Biochemist: The target is orotate phosphoribosyltransferase from a Flavobacteriales bacterium: MSLIKSQTVTINKSNKEVFNFISDFNNFASLMPSQVDDIKITQDSCSFSIQGMPTIKLKIFERKPYSSVKMKNEDGKLPFNLLCSLKNINETQCIAQFHFDAELNSMMKMMLAKPLANFLNLLAGKLKEIK

Our starting template is a 78-residue minibinder: MSLKTALSMFRLLAYAERISEELEELESGEGLDGEEERKARRALRVWKKIVRVGSSDEIDEEEFMELVMELIEIVESN

In silico complex, binder last:
């Protein structure tokens, strides 16, 4: 198993607020681009496709209030887990970090580790933008 | 960063294992005919560009997405 982590980010929301936002895929429904087809969203799961591409399926399978949310893909491709961890600072701030975990062979690690880390950093940056 | 870029990364993961296998076959010199070899070399070139663009300090999101779509088009062609 290969583990790739984002930078930590400070979010100007409490860990409870961020946890509640990321624990419910319905919070992302209005953010989907118009090119996304066959959107099916529940509190725990999300499936969709981009025109001409295979369906992406994600499911939250672990919630630890208010410290982490863990999800996995269920689309039959390379299995991976994505964890968002939260550390409390105070009533108005928390620290977040994403962890990506998958079985990558050495070739895949060499080619993907840095792009994945950058991608996880972008996800962490998006958490700073929630309202 | 757009949600499209995030979704494109998940798409790449779906093809990463297949591309890794093609690269290993290409390096070994076994298991590919001439047409399959040309396709694999095209896919490898696009993949390397994806890695370069995705590894930059500020990702050019349009370029990244275009490269991912190009790779998928190559991989899914017969």
């Amino acid at each position: 198993m290969s583990l790739i982590k984002s930078q930590t980010v400070t979010i100007n929301k409490s860990n409870k607020e961020v946890f509640n936002f990321i624990s419910d895929f319905n919070n992302f429904a209005s953010l989907m681009p118009s090119q996304v087809d066959d959107i099916k969203i529940t509190q725990d799961s999300c499936s969709f496709s981009i025109q001409g591409m295979p369906t992406i399926k994600l499911k939250i399978f672990e919630r630890k209030p208010y410290s982490s949310v863990k999800m996995k893909n269920e689309d039959g491709k390379l299995p991976f887990n994505l964890l968002c961890s939260l550390k409390n600072i105070n009533e108005t701030q928390c620290i977040a970090q994403f962890h990506f975990d998958a079985e990558l062979n050495s070739m895949m690690k060499m080619m993907l580790a840095k792009p994945l880390a950058n991608f996880l950093n972008l996800l962490a940056g998006k958490l700073k933008e929630i309202k | 960063m757009s949600l499209k870029t995030a979704l494109s990364m998940f798409r790449l993961l779906a093809y990463a294992e297949r591309i890794s296998e093609e690269l290993e076959e290409l390096e070994s010199g076994e298991g590919l005919d001439g047409e399959e070899e040309r396709k694999a070399r095209r896919a490898l070139r696009v993949w390397k560009k994806i890695v370069r663009v995705g590894s930059s300090d500020e990702i050019d999101e349009e370029e990244f997405m275009e490269l991912v779509m190009e790779l998928i088009e190559i991989v899914e062609s017969n």

Where does it sit?

Structural biologist: Binder helix 1 lies across a largely hydrophobic surface that includes target Ile50, Met53, Phe100 and Phe119, while helix 2 meets the target helix around Met111. All structures and binding effects here are computed, not measured.

Biochemist: Would K4R/Y15F make the complex more or less stable?

Structural biologist: Less stable, by prediction. Binder Lys4 hydrogen-bonds to target Gln35, and binder Tyr15 grazes target Pro54. Arginine may fit poorly there, but the mutant has no reliable pose to show the cause.

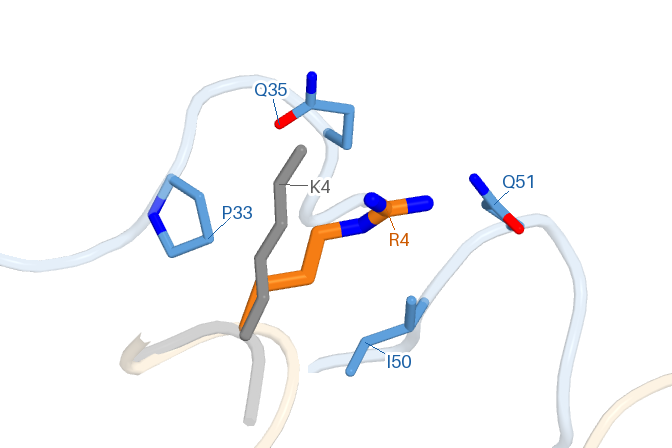
K4R near target Pro33, Gln35, Ile50 and Gln51, with the old side chain gray, the new orange and target residues blue. In every panel, a dashed line is a polar contact in that particular model; only those that persist from model to model count as bonds in the text.

Biochemist: Does G54S/S55N retain, exceed or fall short of the template's binding?

Structural biologist: It far exceeds it in prediction and becomes the template. In binder helix 2, Gly54's backbone hydrogen bond to target Asn118 gives way to Ser54 bonding to the target's Met111 backbone and touching its Pro115. Binder position 55 trades packing against target Lys114 for a hydrogen bond to the target's Met110 backbone. The pose shifts, and helix 1 gains contacts with target Met111 and Leu112 while losing some near its start. Either substitution could be responsible.

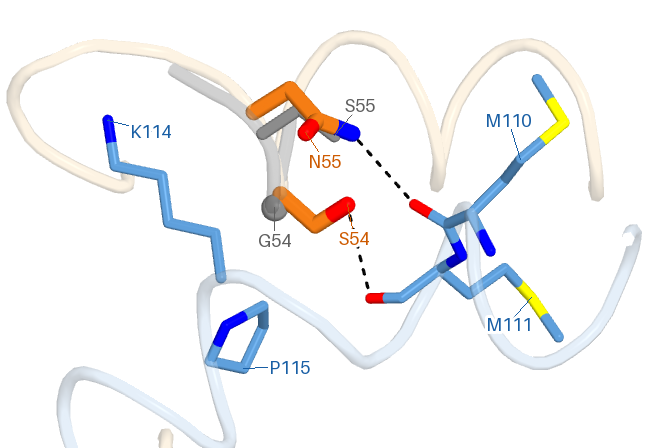
G54S/S55N beside target Met110, Met111, Lys114 and Pro115, with the old binder laid onto the new pose.

Biochemist: What does S8W/E37R do to affinity?

Structural biologist: Predicted affinity holds steady, so the template stays. Binder Trp8 reaches target Met53, where serine had no lasting contact, but gains and losses elsewhere may cancel. Binder position 37 remains outside the interface.

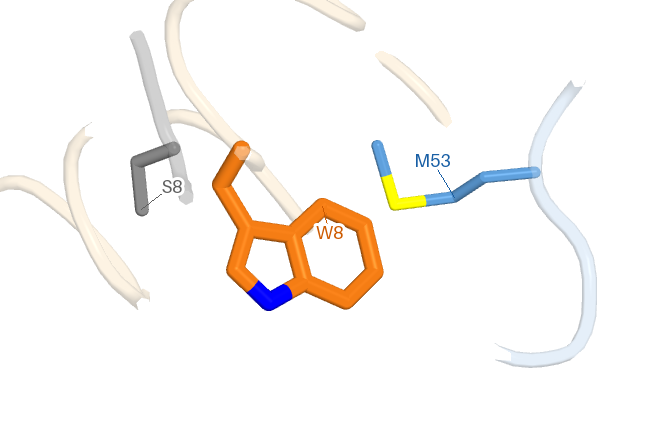
S8W beside target Met53.

Biochemist: Is A16V/I59Y predicted to improve on the template?

Structural biologist: No, a step backward. Binder Ala16 touches only target Met108; valine adds target Leu78, Met111 and Leu112. In the binder's loop, Tyr59 rests against target Asn118 and Leu122, where isoleucine hardly engaged. The added bulk may displace the binder: the pose shifts, and its Phe10 loses target Phe119.

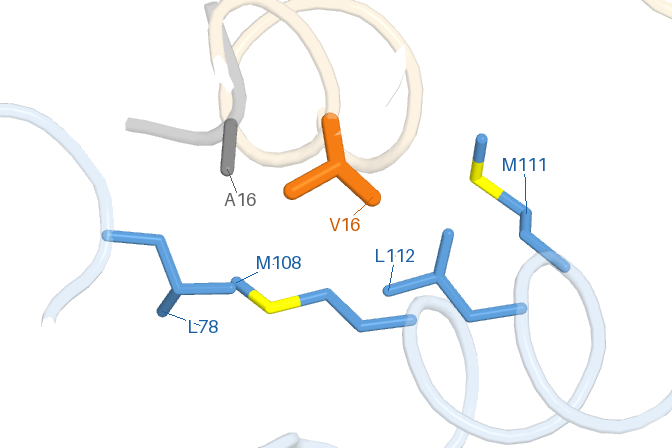
A16V among target Leu78, Met108, Met111 and Leu112.

Biochemist: Is M9Q/A16I better, worse or the same for binding?

Structural biologist: Far worse, as modelled. Binder Met9 nestles among target Leu112, Pro115, Leu116 and Phe119. Glutamine keeps only the middle two, hydrogen-bonding to their backbones, and its amide probably suits this greasy patch poorly. Binder Ile16 adds target Leu78 but may crowd the site.

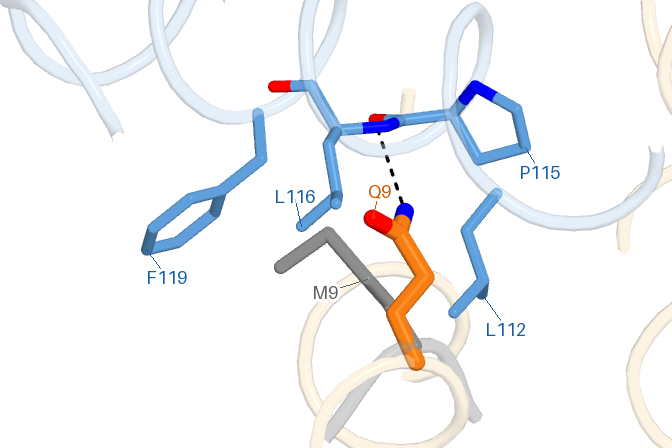
M9Q among target Leu112, Pro115, Leu116 and Phe119.

Biochemist: With L13K/V51Y, would the complex be more or less stable?

Structural biologist: Far less stable in prediction, with no dependable pose. Binder Leu13 normally contacts target Phe100 and Leu112, and binder Val51 meets target Met110 and Met111. Lysine probably buries a charge, and tyrosine may be too large.

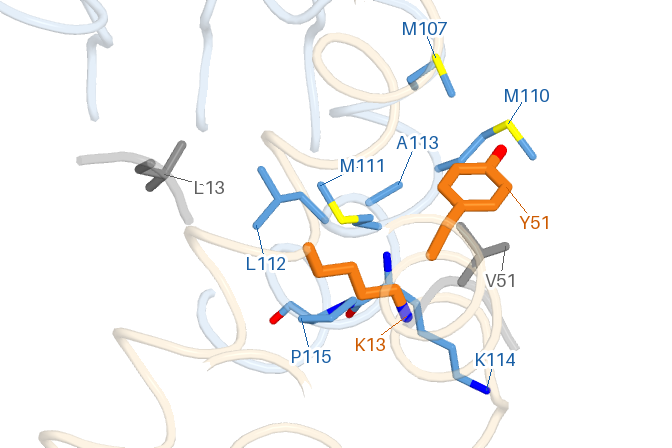
L13K/V51Y laid onto the earlier pose, near target Met107 and Met110 through Pro115.

Biochemist: Does I50M/I59M match, exceed or fall short of the template?

Structural biologist: Its predicted binding falls far short. Binder position 50 still meets target Met111, and binder position 59 still brushes target Pro115. The contacts don't explain the drop.

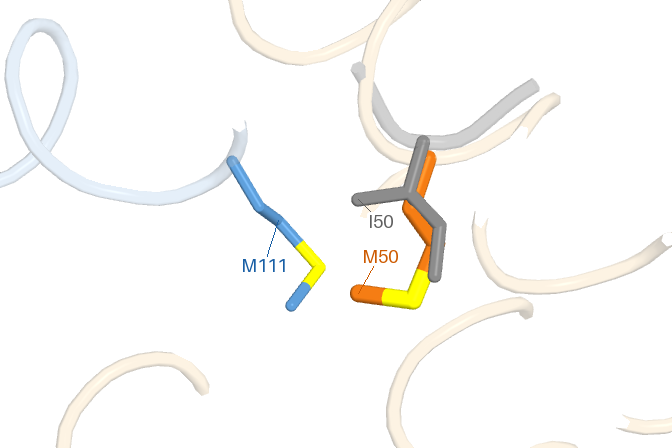
I50M beside target Met111.

Biochemist: How does A14K/N55G affect affinity?

Structural biologist: It lowers the computed affinity. Binder Ala14 skims target Met53 and Lys77, whereas lysine leans on target Pro54. Binder Gly55 loses the hydrogen bond to the target's Met110 backbone, a plausible cost, though not an isolated one.

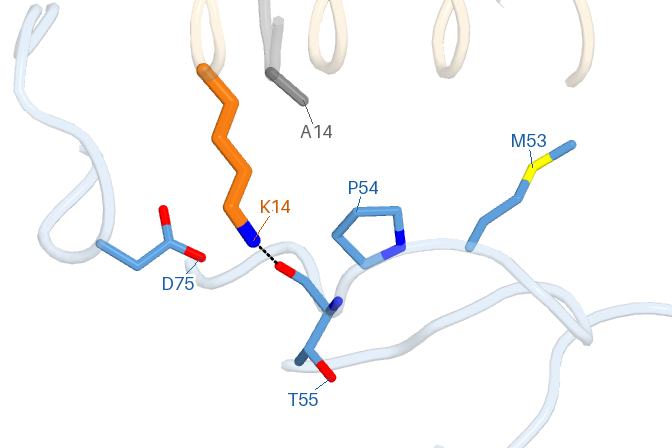
A14K near target Met53, Pro54, Thr55 and Asp75.

Biochemist: Is M9I/S54G an improvement?

Structural biologist: No, roughly equal in prediction, and the template stays. Binder Ile9 keeps methionine's hydrophobic partners except target Phe119. Binder Gly54 gives up the bond to the target's Met111 backbone, suggesting that this bond is dispensable.

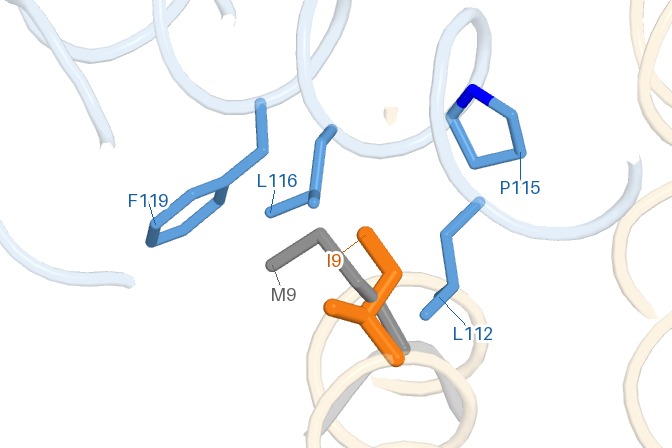
M9I among target Leu112, Pro115, Leu116 and Phe119.

Biochemist: Does A6I/L7I bind better, worse or the same?

Structural biologist: Better, by prediction, and it becomes the template. In binder helix 1, Ala6 had no steady partner, but isoleucine reaches target Pro33 and Phe119. Binder position 7 contacts target Ile50 either way. Filling a hydrophobic gap probably helps, although neither substitution appears alone.

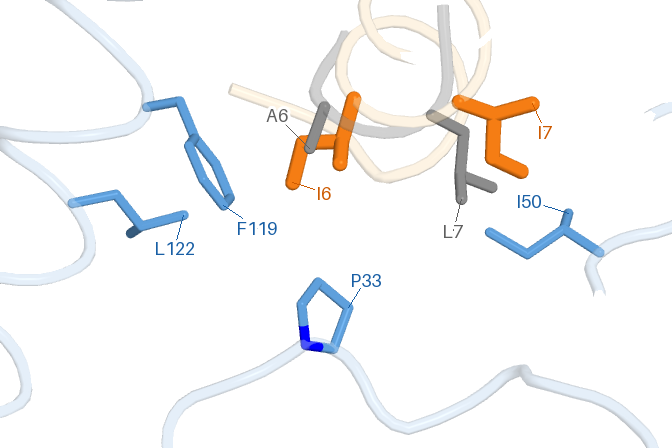
A6I/L7I near target Pro33, Ile50, Phe119 and Leu122.

Biochemist: Would F10W/L13P stabilize or destabilize the complex?

Structural biologist: It is predicted to destabilize it greatly, leaving no trustworthy pose. Binder Phe10 lies against target Ile56 and Phe119, and binder Leu13 against target Leu78, Phe100 and Leu112. Proline probably disrupts helix 1, while tryptophan may overfill its space.

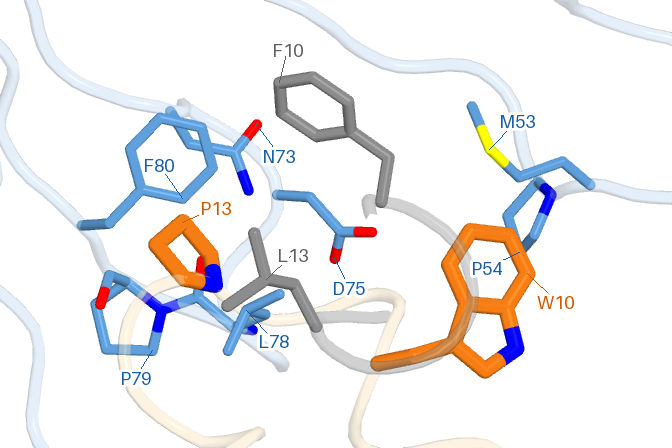
F10W/L13P laid onto the earlier pose, near target Met53, Pro54, Leu78 and Phe80.

Biochemist: Does R18A/L23Y retain, exceed or fall short of the template's binding?

Structural biologist: It falls short, as computed. Binder position 18 has no steady contact either way, and binder Tyr23 meets target Met107 as leucine did. Binder Leu3 loses target Pro33, but the local contacts offer no clear explanation.

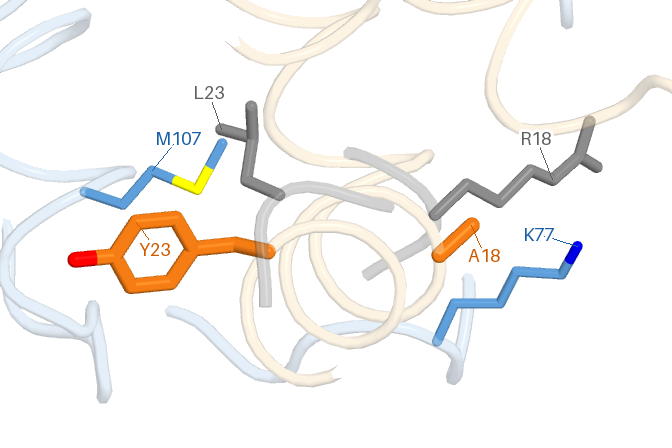
R18A/L23Y with target Lys77 and Met107.

Biochemist: What does M9I/V51L do to affinity?

Structural biologist: Nothing meaningful is predicted, so the template stands. Binder Ile9 keeps target Pro115 and Leu116 but loses Leu112 and Phe119; binder Leu51 keeps target Met110 but loses Met111. Both positions seem to tolerate modest hydrophobic swaps.

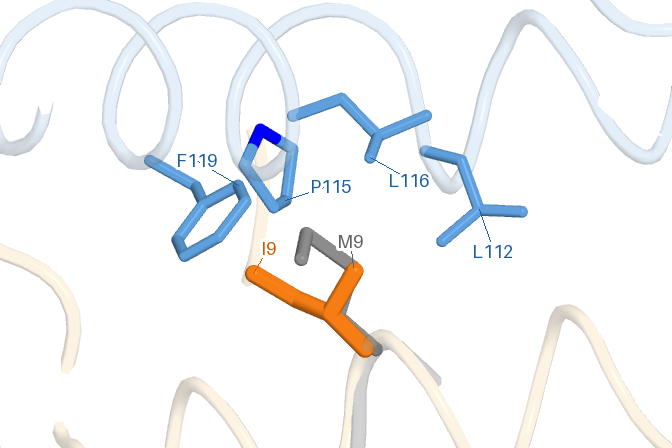
M9I with target Leu112, Pro115, Leu116 and Phe119.

Biochemist: Is I19Y/L71F expected to improve binding?

Structural biologist: No, a large predicted step backward, with an uncertain pose. Binder Ile19 normally touches target Met108, and binder Leu71, in helix 3, touches target Met111. Aromatic rings may crowd these methionines or the binder's own core.

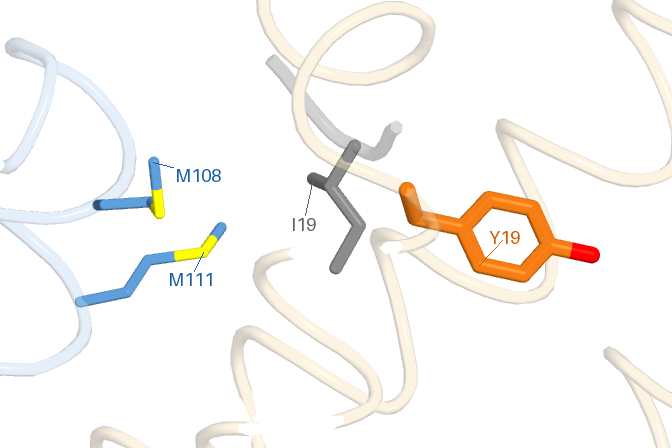
I19Y near target Met108 and Met111.

Biochemist: Is M9L/R11D better, worse or the same?

Structural biologist: Far worse, in prediction. Binder Leu9 retains only target Pro115 and Leu116, and binder position 11 moves from target Met53 to Pro54. Isoleucine at 9 lost the same contacts harmlessly, so suspicion falls on aspartate, which is short and reverses arginine's charge.

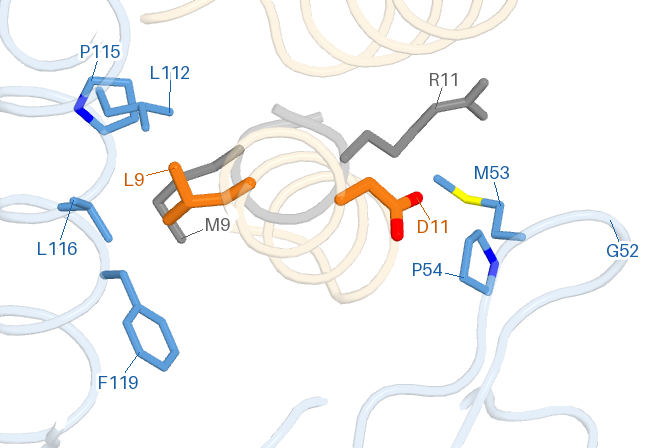
M9L/R11D near target Met53, Pro54, Pro115 and Leu116.

Biochemist: Would R11M/L71V leave the complex more or less stable?

Structural biologist: Much less stable, as modelled, and in a different pose. Binder Met11 contacts target Ile50 and Ile56 instead of Met53, while the binder's shorter Val71 no longer reaches target Met111. Either loss could unseat it.

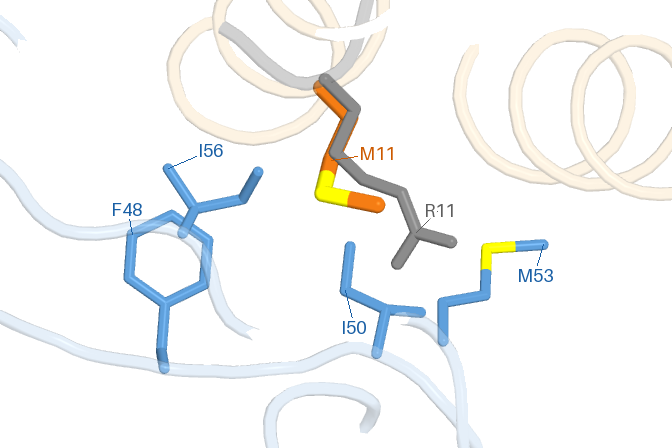
R11M near target Phe48, Ile50, Met53 and Ile56, with the old binder laid onto the new pose.

Biochemist: Does F10L/L13Y keep, exceed or fall short of the template's binding?

Structural biologist: It falls far short in prediction and cannot be placed reliably. Binder Leu10 may not span target Ile56 and Phe119 as phenylalanine does, while binder Tyr13 may be too bulky and polar for leucine's niche by target Phe100.

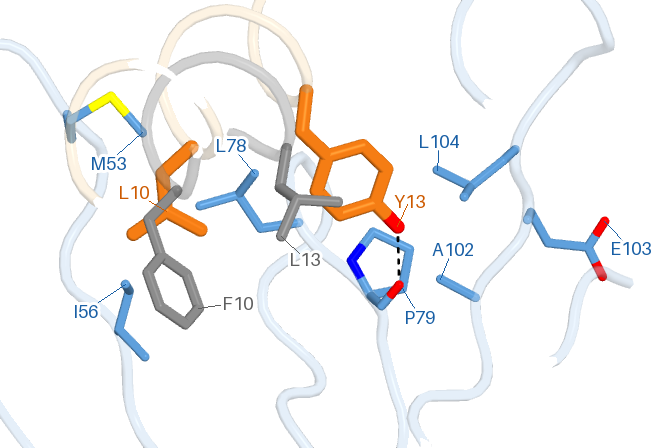
F10L/L13Y near target Met53, Ile56, Leu78 and Leu104.

Biochemist: Which design comes out best?

Structural biologist: The one carrying A6I/L7I/G54S/S55N, predicted to bind far better than the start, with a confidently modelled interface: MSLKTIISMFRLLAYAERISEELEELESGEGLDGEEERKARRALRVWKKIVRVSNSDEIDEEEFMELVMELIEIVESN

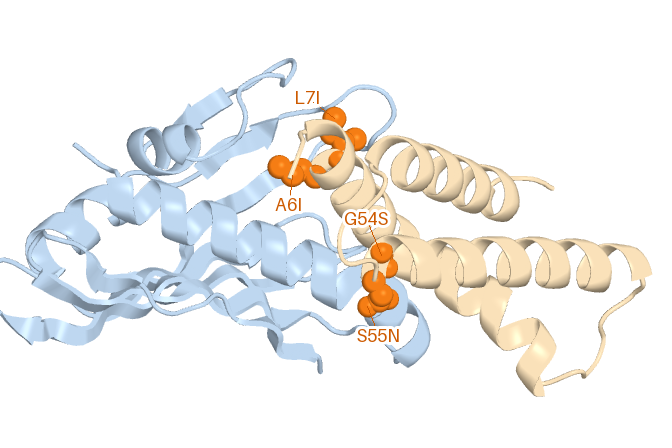
The final complex, with the target pale blue, the binder pale orange and side chains that differ from the start as orange spheres.

Biochemist: What does this target want from a binder?

Structural biologist: The predictions favor a closely fitted hydrophobic face on binder helix 1: Ile6 against target Pro33 and Phe119, Ile7 against target Ile50, methionine or isoleucine at 9 against target Pro115 and Leu116, and Phe10 and Leu13 in the middle. They also favor keeping the binder's long Arg11 by target Met53 and its small Ala16 by target Met108.

Around the target's methionine-rich helix, they favor aliphatic binder residues, namely Ile19, Leu23, Ile50, Leu71 and valine or leucine at 51. Binder Asn55 supplies a hydrogen bond to the target backbone, while Ser54 seems less essential.

They disfavor mutants that bring charge, proline or tyrosine to binder position 13, glutamine to 9, or aromatic bulk to those aliphatic sites, though paired substitutions leave individual blame uncertain. Extra contacts alone do not ensure better predicted binding.